# Side-chain substitutions in a minibinder against a nucleotidyl transferase domain

A site that mixes exposed hydrocarbon with charged groups poses a chemical problem: a binder must cover the nonpolar surface without stripping water from charges that it leaves unpaired. The target here, a bacterial polymerase nucleotidyl transferase domain-containing protein, presents such a site, with leucines, valines and prolines lying among acidic residues and lysines.

The target sequence is: MEPVRTKAEVIERLQAQREQLRGLGVAQLGLFGSFVRDEAGPESDVDLLVDFQLGQKSLHTLVALGDFLEDLLGRKVELLTRPGLSPYIGPHILQSTENVLATAA

The starting design, a helical minibinder of 75 residues, is: SVVAFILGLVDYAERELTELGITDPAKRRRIRRWYLRMRLSDAGYRSYEDAVRRHPGLDERGRRVARAFFEEIIQ

Backbone model:
């Protein structure tokens, strides 16, 4: 697809594909980095913080999710997972992360 | 050790990427980076400095290997 240029475009495309993202094993998806700050340029990656559903974390789900997201957004993506029950991701990342995929569960 | 953990993750990722038919070096590096970040985060590591702190007995080779992969992840 055409490359996303703005935070709003990223959020709109991700939200439109909520069911597909859940089918790929995603529980939560957060946007951070240059797109969340509205500072993205023509070559900026889309930085995403992913929480997987229980039992869905794997190399294979990362590949499938990455392929889907890069096609959907027309940009390279950088995927981080939240450290599940880990006590620490840097406070600045968490404070600047916007949840773009609200789940019913 | 952290070196053995990281080398095991790299070996697994390389084998699986090959079995999946992913041959583009740039794509392999991105996926490998995502996977390593995920597994290091799950193990409670946040950075190279954190890995060194938790495993102070790393030798020079182990430190070079760990640093190279963390720098790849960061960049």
């Amino acid at each position: 697809m055409e490359p996303v240029r703005t935070k709003a475009e990223v959020i709109e495309r991700l939200q439109a594909q909520r069911e597909q993202l859940r089918g790929l094993g995603v529980a939560q998806l957060g946007l951070f980095g240059s797109f969340v700050r509205d500072e993205a340029g023509p070559e900026s990656d889309v930085d995403l913080l992913v929480d997987f559903q229980l039992g869905q974390k794997s190399l294979h789900t990362l590949v499938a999710l990455g392929d889907f997201l890069e096609d959907l957004l027309g940009r390279k993506v950088e995927l981080l997972t939240r450290p599940g029950l880990s006590p620490y991701i840097g406070p600045h990342i968490l404070q600047s992360t916007e949840n773009v995929l609200a789940t019913a569960a | 050790s952290v070196v053995a953990f990281i080398l095991g993750l790299v070996d697994y990722a390389e084998r699986e990427l090959t079995e999946l038919g992913i041959t583009d070096p740039a794509k392999r590096r991105r996926i490998r980076r995502w996977y390593l970040r995920m597994r290091l985060s799950d193990a409670g590591y946040r950075s190279y400095e954190d890995a060194v702190r938790r495993h102070p007995g790393l030798d020079e080779r182990g430190r070079r290997v760990a640093r190279a992969f963390f720098e790849e992840i960061i960049q």

Every statement about binding rests on a predicted interface, so structures and outcomes alike are computed rather than measured. Each trial mutates the best binder so far, called the parent. Target residues are marked as such, and all others belong to the binder.

## Trial 1: S41→G

The mutation S41→G is made in helix 2, and the predicted outcome is an improvement in binding. Serine rests against target P83, whereas glycine only grazes target P83 and G84, and M38 gains a contact with target F52. Removing the side chain may let the helix settle more comfortably against the target. G41 is carried forward.

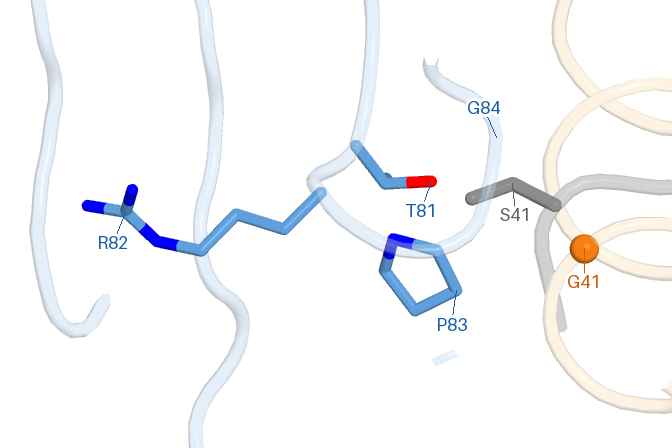
S41→G beside target T81, R82, P83 and G84, with the old side chain in gray, the new residue in orange and the target's residues in blue. Here and below, any dashes link polar atoms that lie close in one sampled model; the discussion ignores those that don't recur across predictions.

## Trial 2: E49→D and A51→V

The variant with E49→D and A51→V, both in helix 3, is predicted to gain affinity. E49 scarcely meets target Y88, but the shorter aspartate forms a hydrogen bond to it. Position 51 has no lasting target contact in either form, while Y12 and L20 lose their contacts with target L59 and H60, respectively. The new bond is one possible explanation, but the trial does not separate the two mutations. Both are kept.

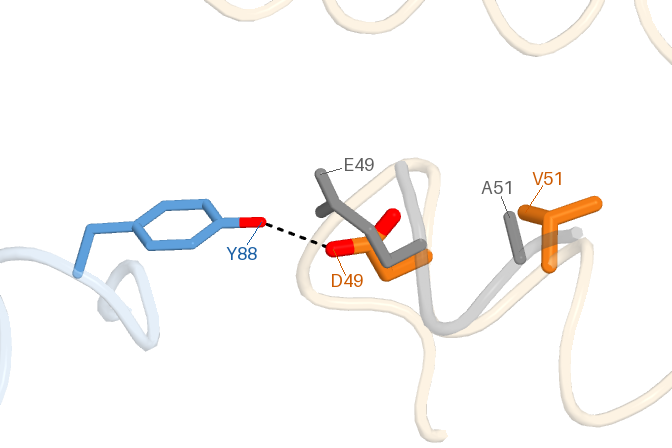
E49→D and A51→V, shown with target Y88.

## Trial 3: L40→A

Between the parent and its L40→A variant, the better predicted binder is the variant. Neither side chain at this helix 2 position steadily touches the target. Elsewhere, L20 regains target H60, and M38 loses target S58 and L62. These shifts do not explain the gain, which is presumably indirect. A40 joins the parent.

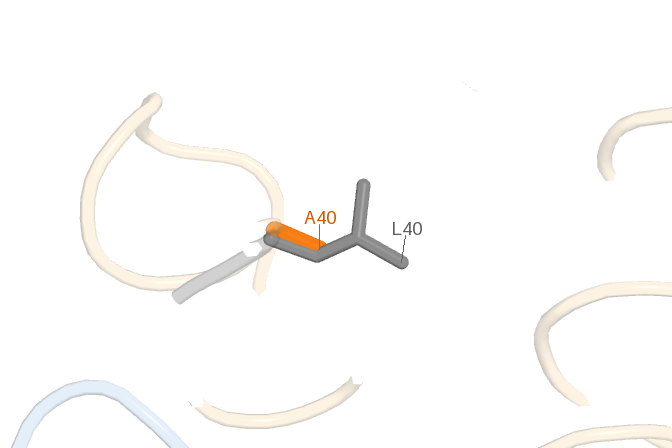
L40→A, with no target residue near enough to be drawn.

## Trial 4: M38→D

After M38→D, the binder is expected to bind about as before. From helix 2, methionine lies against target F52, K57 and T81. Aspartate gives up the phenylalanine but adds a salt bridge to target K57 and a hydrogen bond to target T81. Meanwhile, D42 loses its own bridge to that lysine, the like-charged R39 approaches it, and W34 loses some packing. The gains and losses appear to cancel, and the parent is retained.

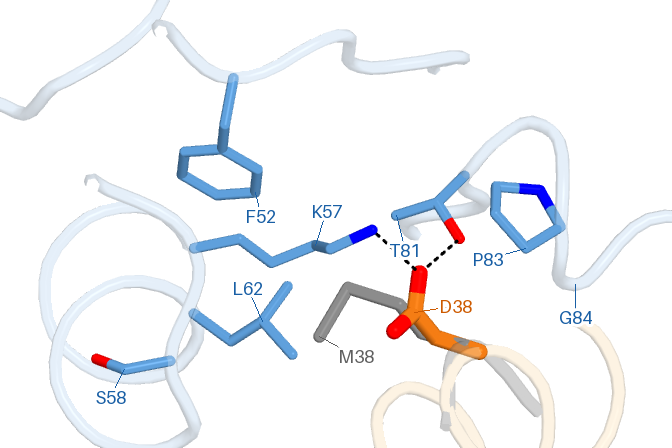
M38→D among target F52, K57, S58, L62, T81, P83 and G84.

## Trial 5: Y35→K

With Y35→K, the binder is predicted to bind far more weakly than the parent. The tyrosine, in helix 2, covers target S58, L59 and L62. The variant cannot be placed reliably on the target, so its contacts are unknown. A flexible, charged lysine is plausibly a poor substitute for an aromatic ring against leucines. Y35 stays.

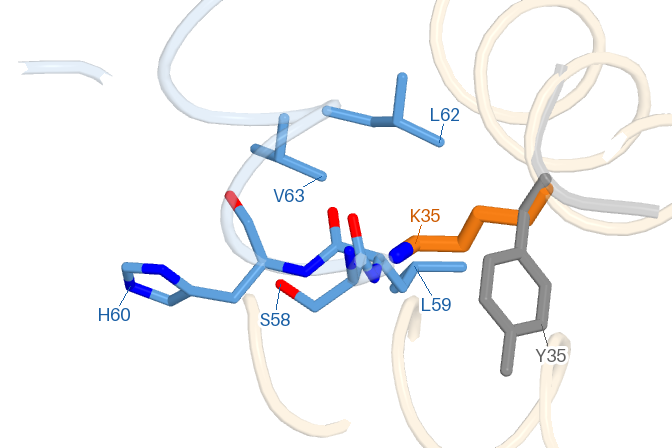
Y35→K, with the variant laid onto the parent's pose, near target S58, L59, H60, L62 and V63.

## Trial 6: D49→G

The mutation D49→G brings essentially no change in predicted binding. The hydrogen bond to target Y88 disappears, while the loop residue R46 moves from target P87 to target P83, bonding to its backbone. Either this compensates, or the aspartate's bond matters little and the gain in trial 2 comes from adding V51 or removing the glutamate. The parent keeps D49.

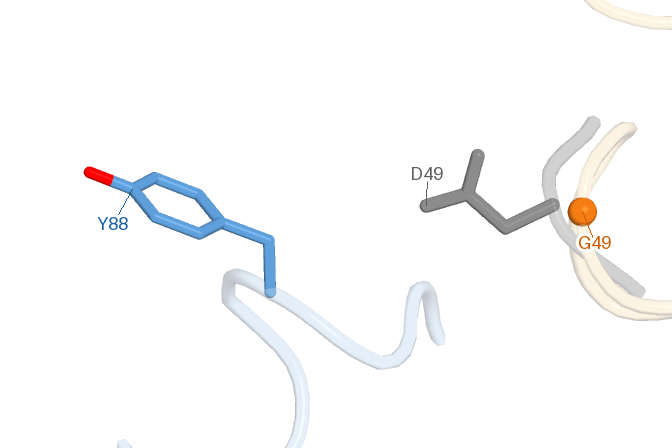
D49→G, shown with target Y88.

## Trial 7: L20→K

The L20→K variant is predicted to keep roughly the parent's affinity. Leucine in helix 1 leans on target H60, and lysine preserves that contact while adding a hydrogen bond to the histidine. Its methylene chain can probably stand in for leucine, although the extra bond brings no evident net benefit. The mutation is not adopted.

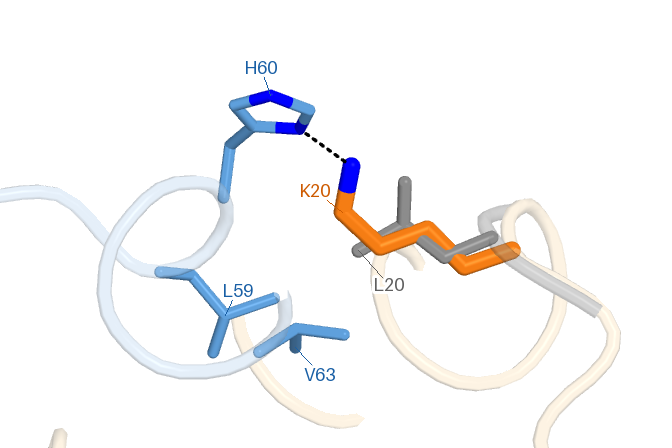
L20→K beside target L59, H60 and V63.

## Trial 8: G41→S and S47→A

Of the parent and the variant carrying G41→S and S47→A, the parent is by far the better predicted binder. Serine at 41, like glycine, only brushes target P83. In the loop after helix 2, S47 sits against target P87 and Y88, and alanine holds neither contact. D42 also loses its salt bridge to target K57. Trial 1 suggests that restoring S41 is costly, but the lost loop contacts may contribute too. Neither mutation is kept.

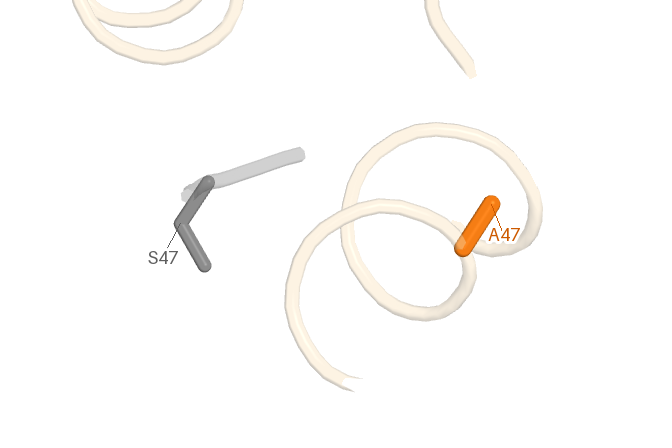
S47→A, with the parent laid onto the new pose and no target residue close enough to be drawn.

## Trial 9: E16→Q

After E16→Q, modelled binding stays about the same. Both glutamate and glutamine reach from helix 1 to target L59. They are similar in size and shape, so the contact seems not to depend on the negative charge. The parent is unchanged.

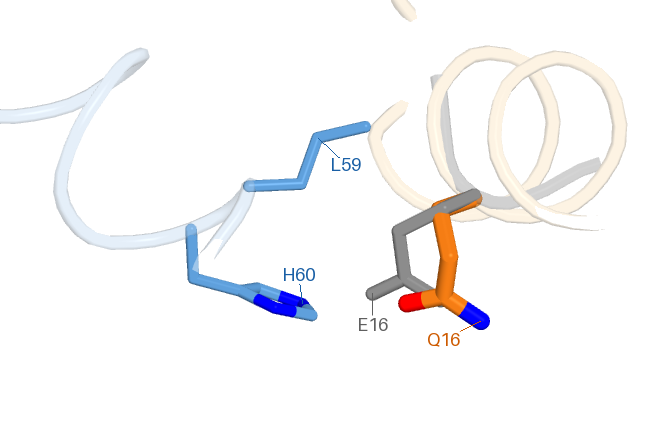
E16→Q beside target L59 and H60.

## Trial 10: I22→Q and G41→Y

With I22→Q and G41→Y, computed binding is far weaker than the parent's. Glutamine, in the loop after helix 1, keeps the isoleucine's contact with target V63, though it offers the valine a more polar partner. Tyrosine presses against target P83 and G84 where glycine made only slight contact, and W34, D42 and S47 lose target L62, P83 and P87, respectively. The ring may prop helix 2 away from the surface, but its effect is not isolated. Both mutations are dropped.

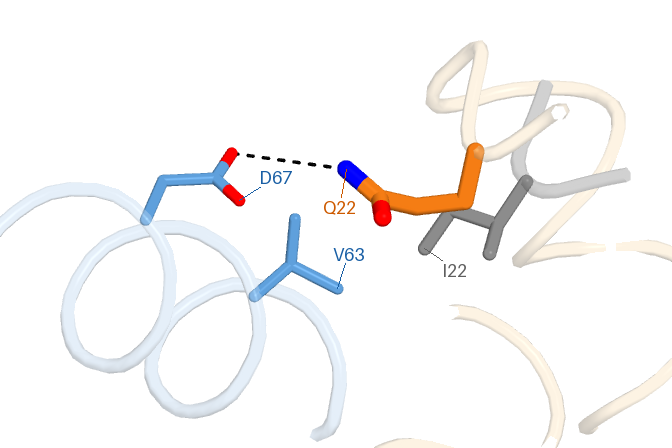
I22→Q beside target V63 and D67.

## Trial 11: S47→W

The mutation S47→W produces a large decline in predicted binding. Serine fits against target P87 and Y88, whereas tryptophan finds no stable contact. D42 also loses target K57 and P83, and new contacts from E16, R37 and M38 do not make up the difference. The indole is probably too large for this loop to keep its position. S47 stays.

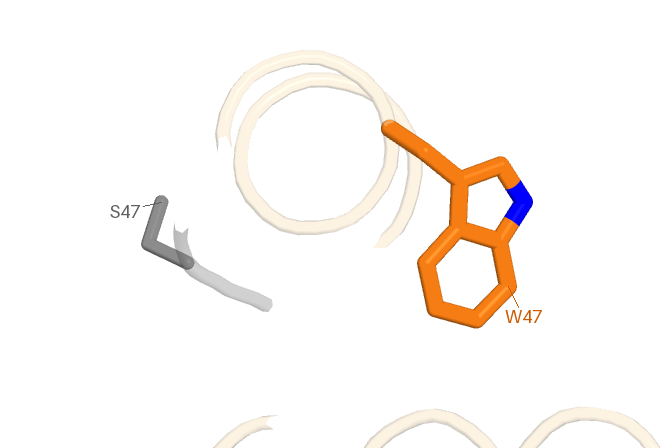
S47→W, with the parent laid onto the new pose and no target residue near enough to be drawn.

## Trial 12: R37→Y

The R37→Y variant is expected to lose affinity. Arginine in helix 2 lies against target L80, while tyrosine leaves that residue and merely skims target G84. S47 also loses target P87. A flexible arginine chain can apparently follow the target strand in a way that a rigid ring cannot. R37 is retained.

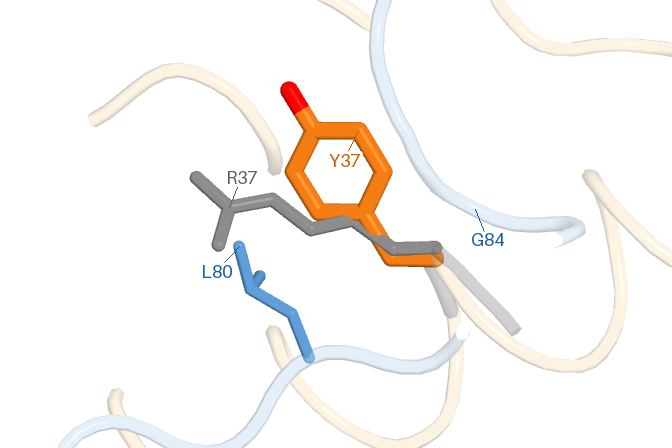
R37→Y beside target L80 and G84.

## Trial 13: W34→Q and I74→A

Between the parent and the variant with W34→Q and I74→A, the stronger predicted binder is the parent. From helix 2, W34 spans L62 and G66 on a target helix and V77, E78 and L79 on a target strand, and it hydrogen-bonds to that glutamate. Glutamine makes only glancing contact, and the salt bridge from R33 to target E78 is lost. Position 74 has no steady target contact in either form. Loss of the broad indole is the likelier cause, though I74→A could affect the binder's fold. Neither is kept.

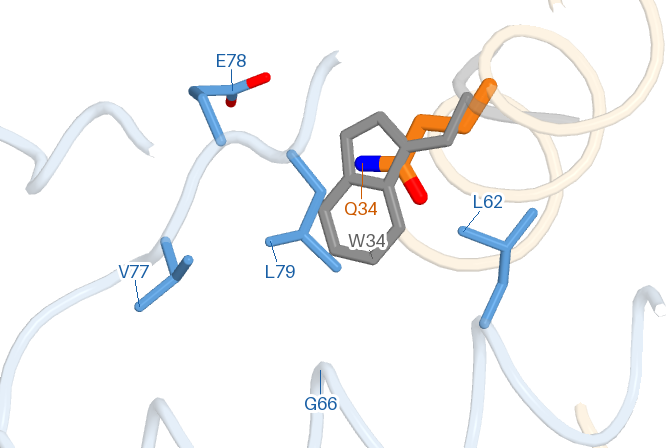
W34→Q among target L62, G66, V77, E78 and L79.

## Trial 14: E16→R and L20→Y

After E16→R and L20→Y, the binder is predicted to bind much as before. Arginine keeps the contact with target L59 despite the reversed charge, and tyrosine extends the reach of position 20 from target H60 to target L59 and V63 as well. Together with trials 7 and 9, this suggests a tolerant stretch of helix 1, where more contact need not help. The parent stands.

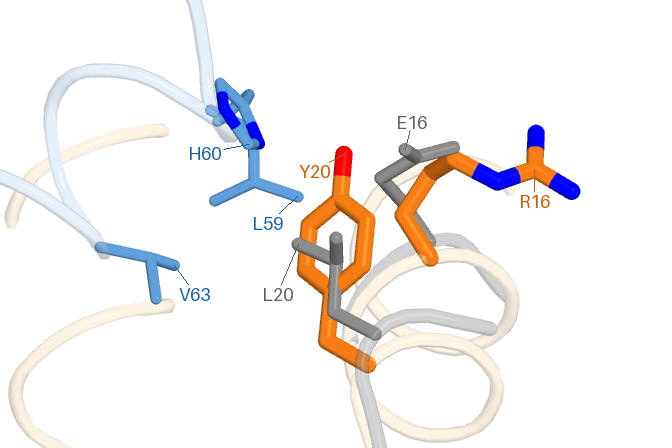
L20→Y and E16→R beside target L59, H60 and V63.

## Trial 15: L9→E and G41→S

With L9→E and G41→S, modelled binding is much weaker than the parent's. Position 9 in helix 1 makes no lasting target contact before or after, and S41 lightly meets target P83, G84 and L85. W34 loses its hydrogen bond to target E78, and D42 loses target P83. The result again fits a preference for glycine at 41, although a charge at position 9 might also disturb the binder's own packing. Both mutations are discarded.

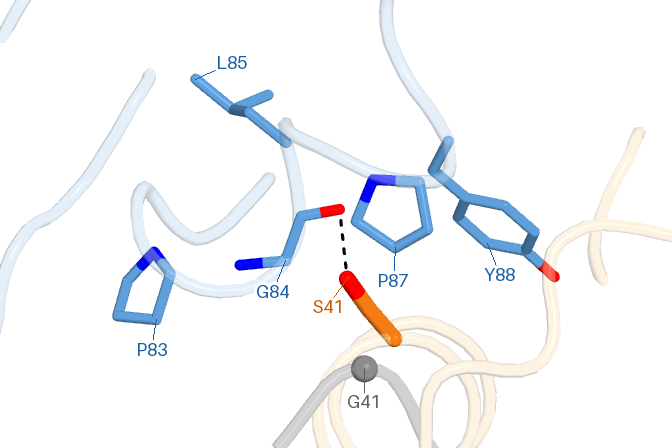
G41→S near target P83, G84, L85, P87 and Y88.

## Trial 16: R30→D and Y35→W

The mutations R30→D and Y35→W are made in helix 2, and predicted binding declines sharply. R30 forms a salt bridge with target E70 and a hydrogen bond to the backbone of target V77. Aspartate pairs with target K76 instead, but lies near the like charge of target E78. Tryptophan keeps the tyrosine's contacts with target S58, L59 and L62, while W34 loses target G66 and R37 loses target L80. Charge repulsion, the larger ring or both may be responsible. The parent is retained.

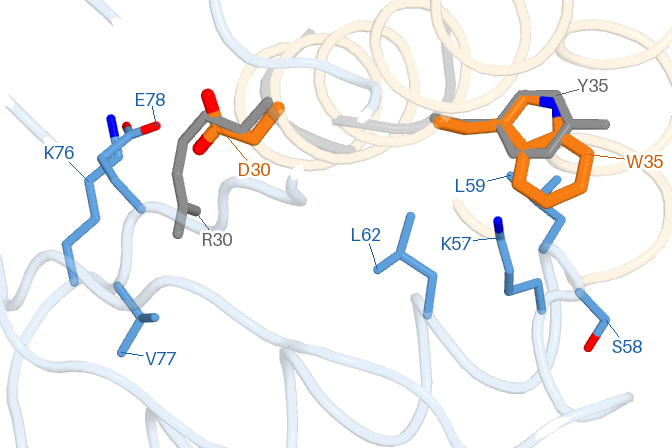
Y35→W and R30→D with target K57, S58, L59, L62, K76, V77 and E78.

## The resulting design

The best design overall is the variant from trial 3, which carries L40→A, S41→G, E49→D and A51→V. Its interface is modelled with confidence, and it is predicted to bind far better than the starting design.

Its sequence is: SVVAFILGLVDYAERELTELGITDPAKRRRIRRWYLRMRAGDAGYRSYDDVVRRHPGLDERGRRVARAFFEEIIQ

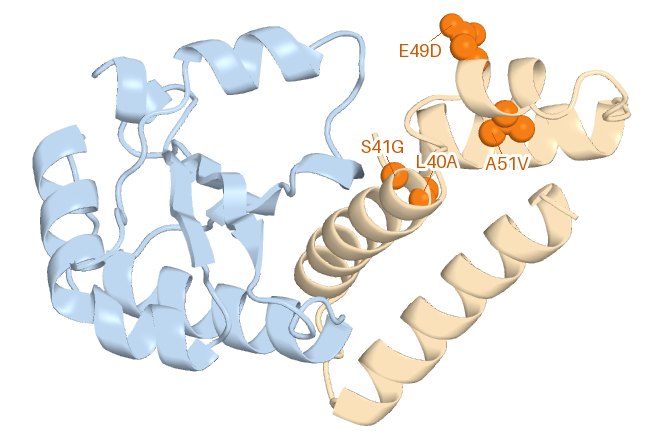
The whole final complex, with the target in pale blue, the binder in pale orange and the side chains that differ from the start as orange spheres.

## What the target asks of a binder

The predictions favor an interface built on helix 2, with the aromatic W34 spanning the target's helix and strand, Y35 covering target L59 and L62, and the long chain of R37 lying on target L80. Beside these, K27, R30 and R33 pair with target D67, E70 and E78, although none of these salt bridges is tested alone.

Near the target's stretch from P83 to Y88, the predictions favor small residues: glycine at 41 and serine at 47. Alanine at 40 and the combination of D49 and V51 also help, for less certain reasons. Positions 16, 20, 38 and 49 tolerate the substitutions tried on the parent.

The changes to avoid are lysine at 35, tyrosine at 37 and tryptophan at 47, and probably any side chain at 41. Paired mutations also caution against a smaller polar residue at 34, and against an acid at 30 combined with a larger ring at 35.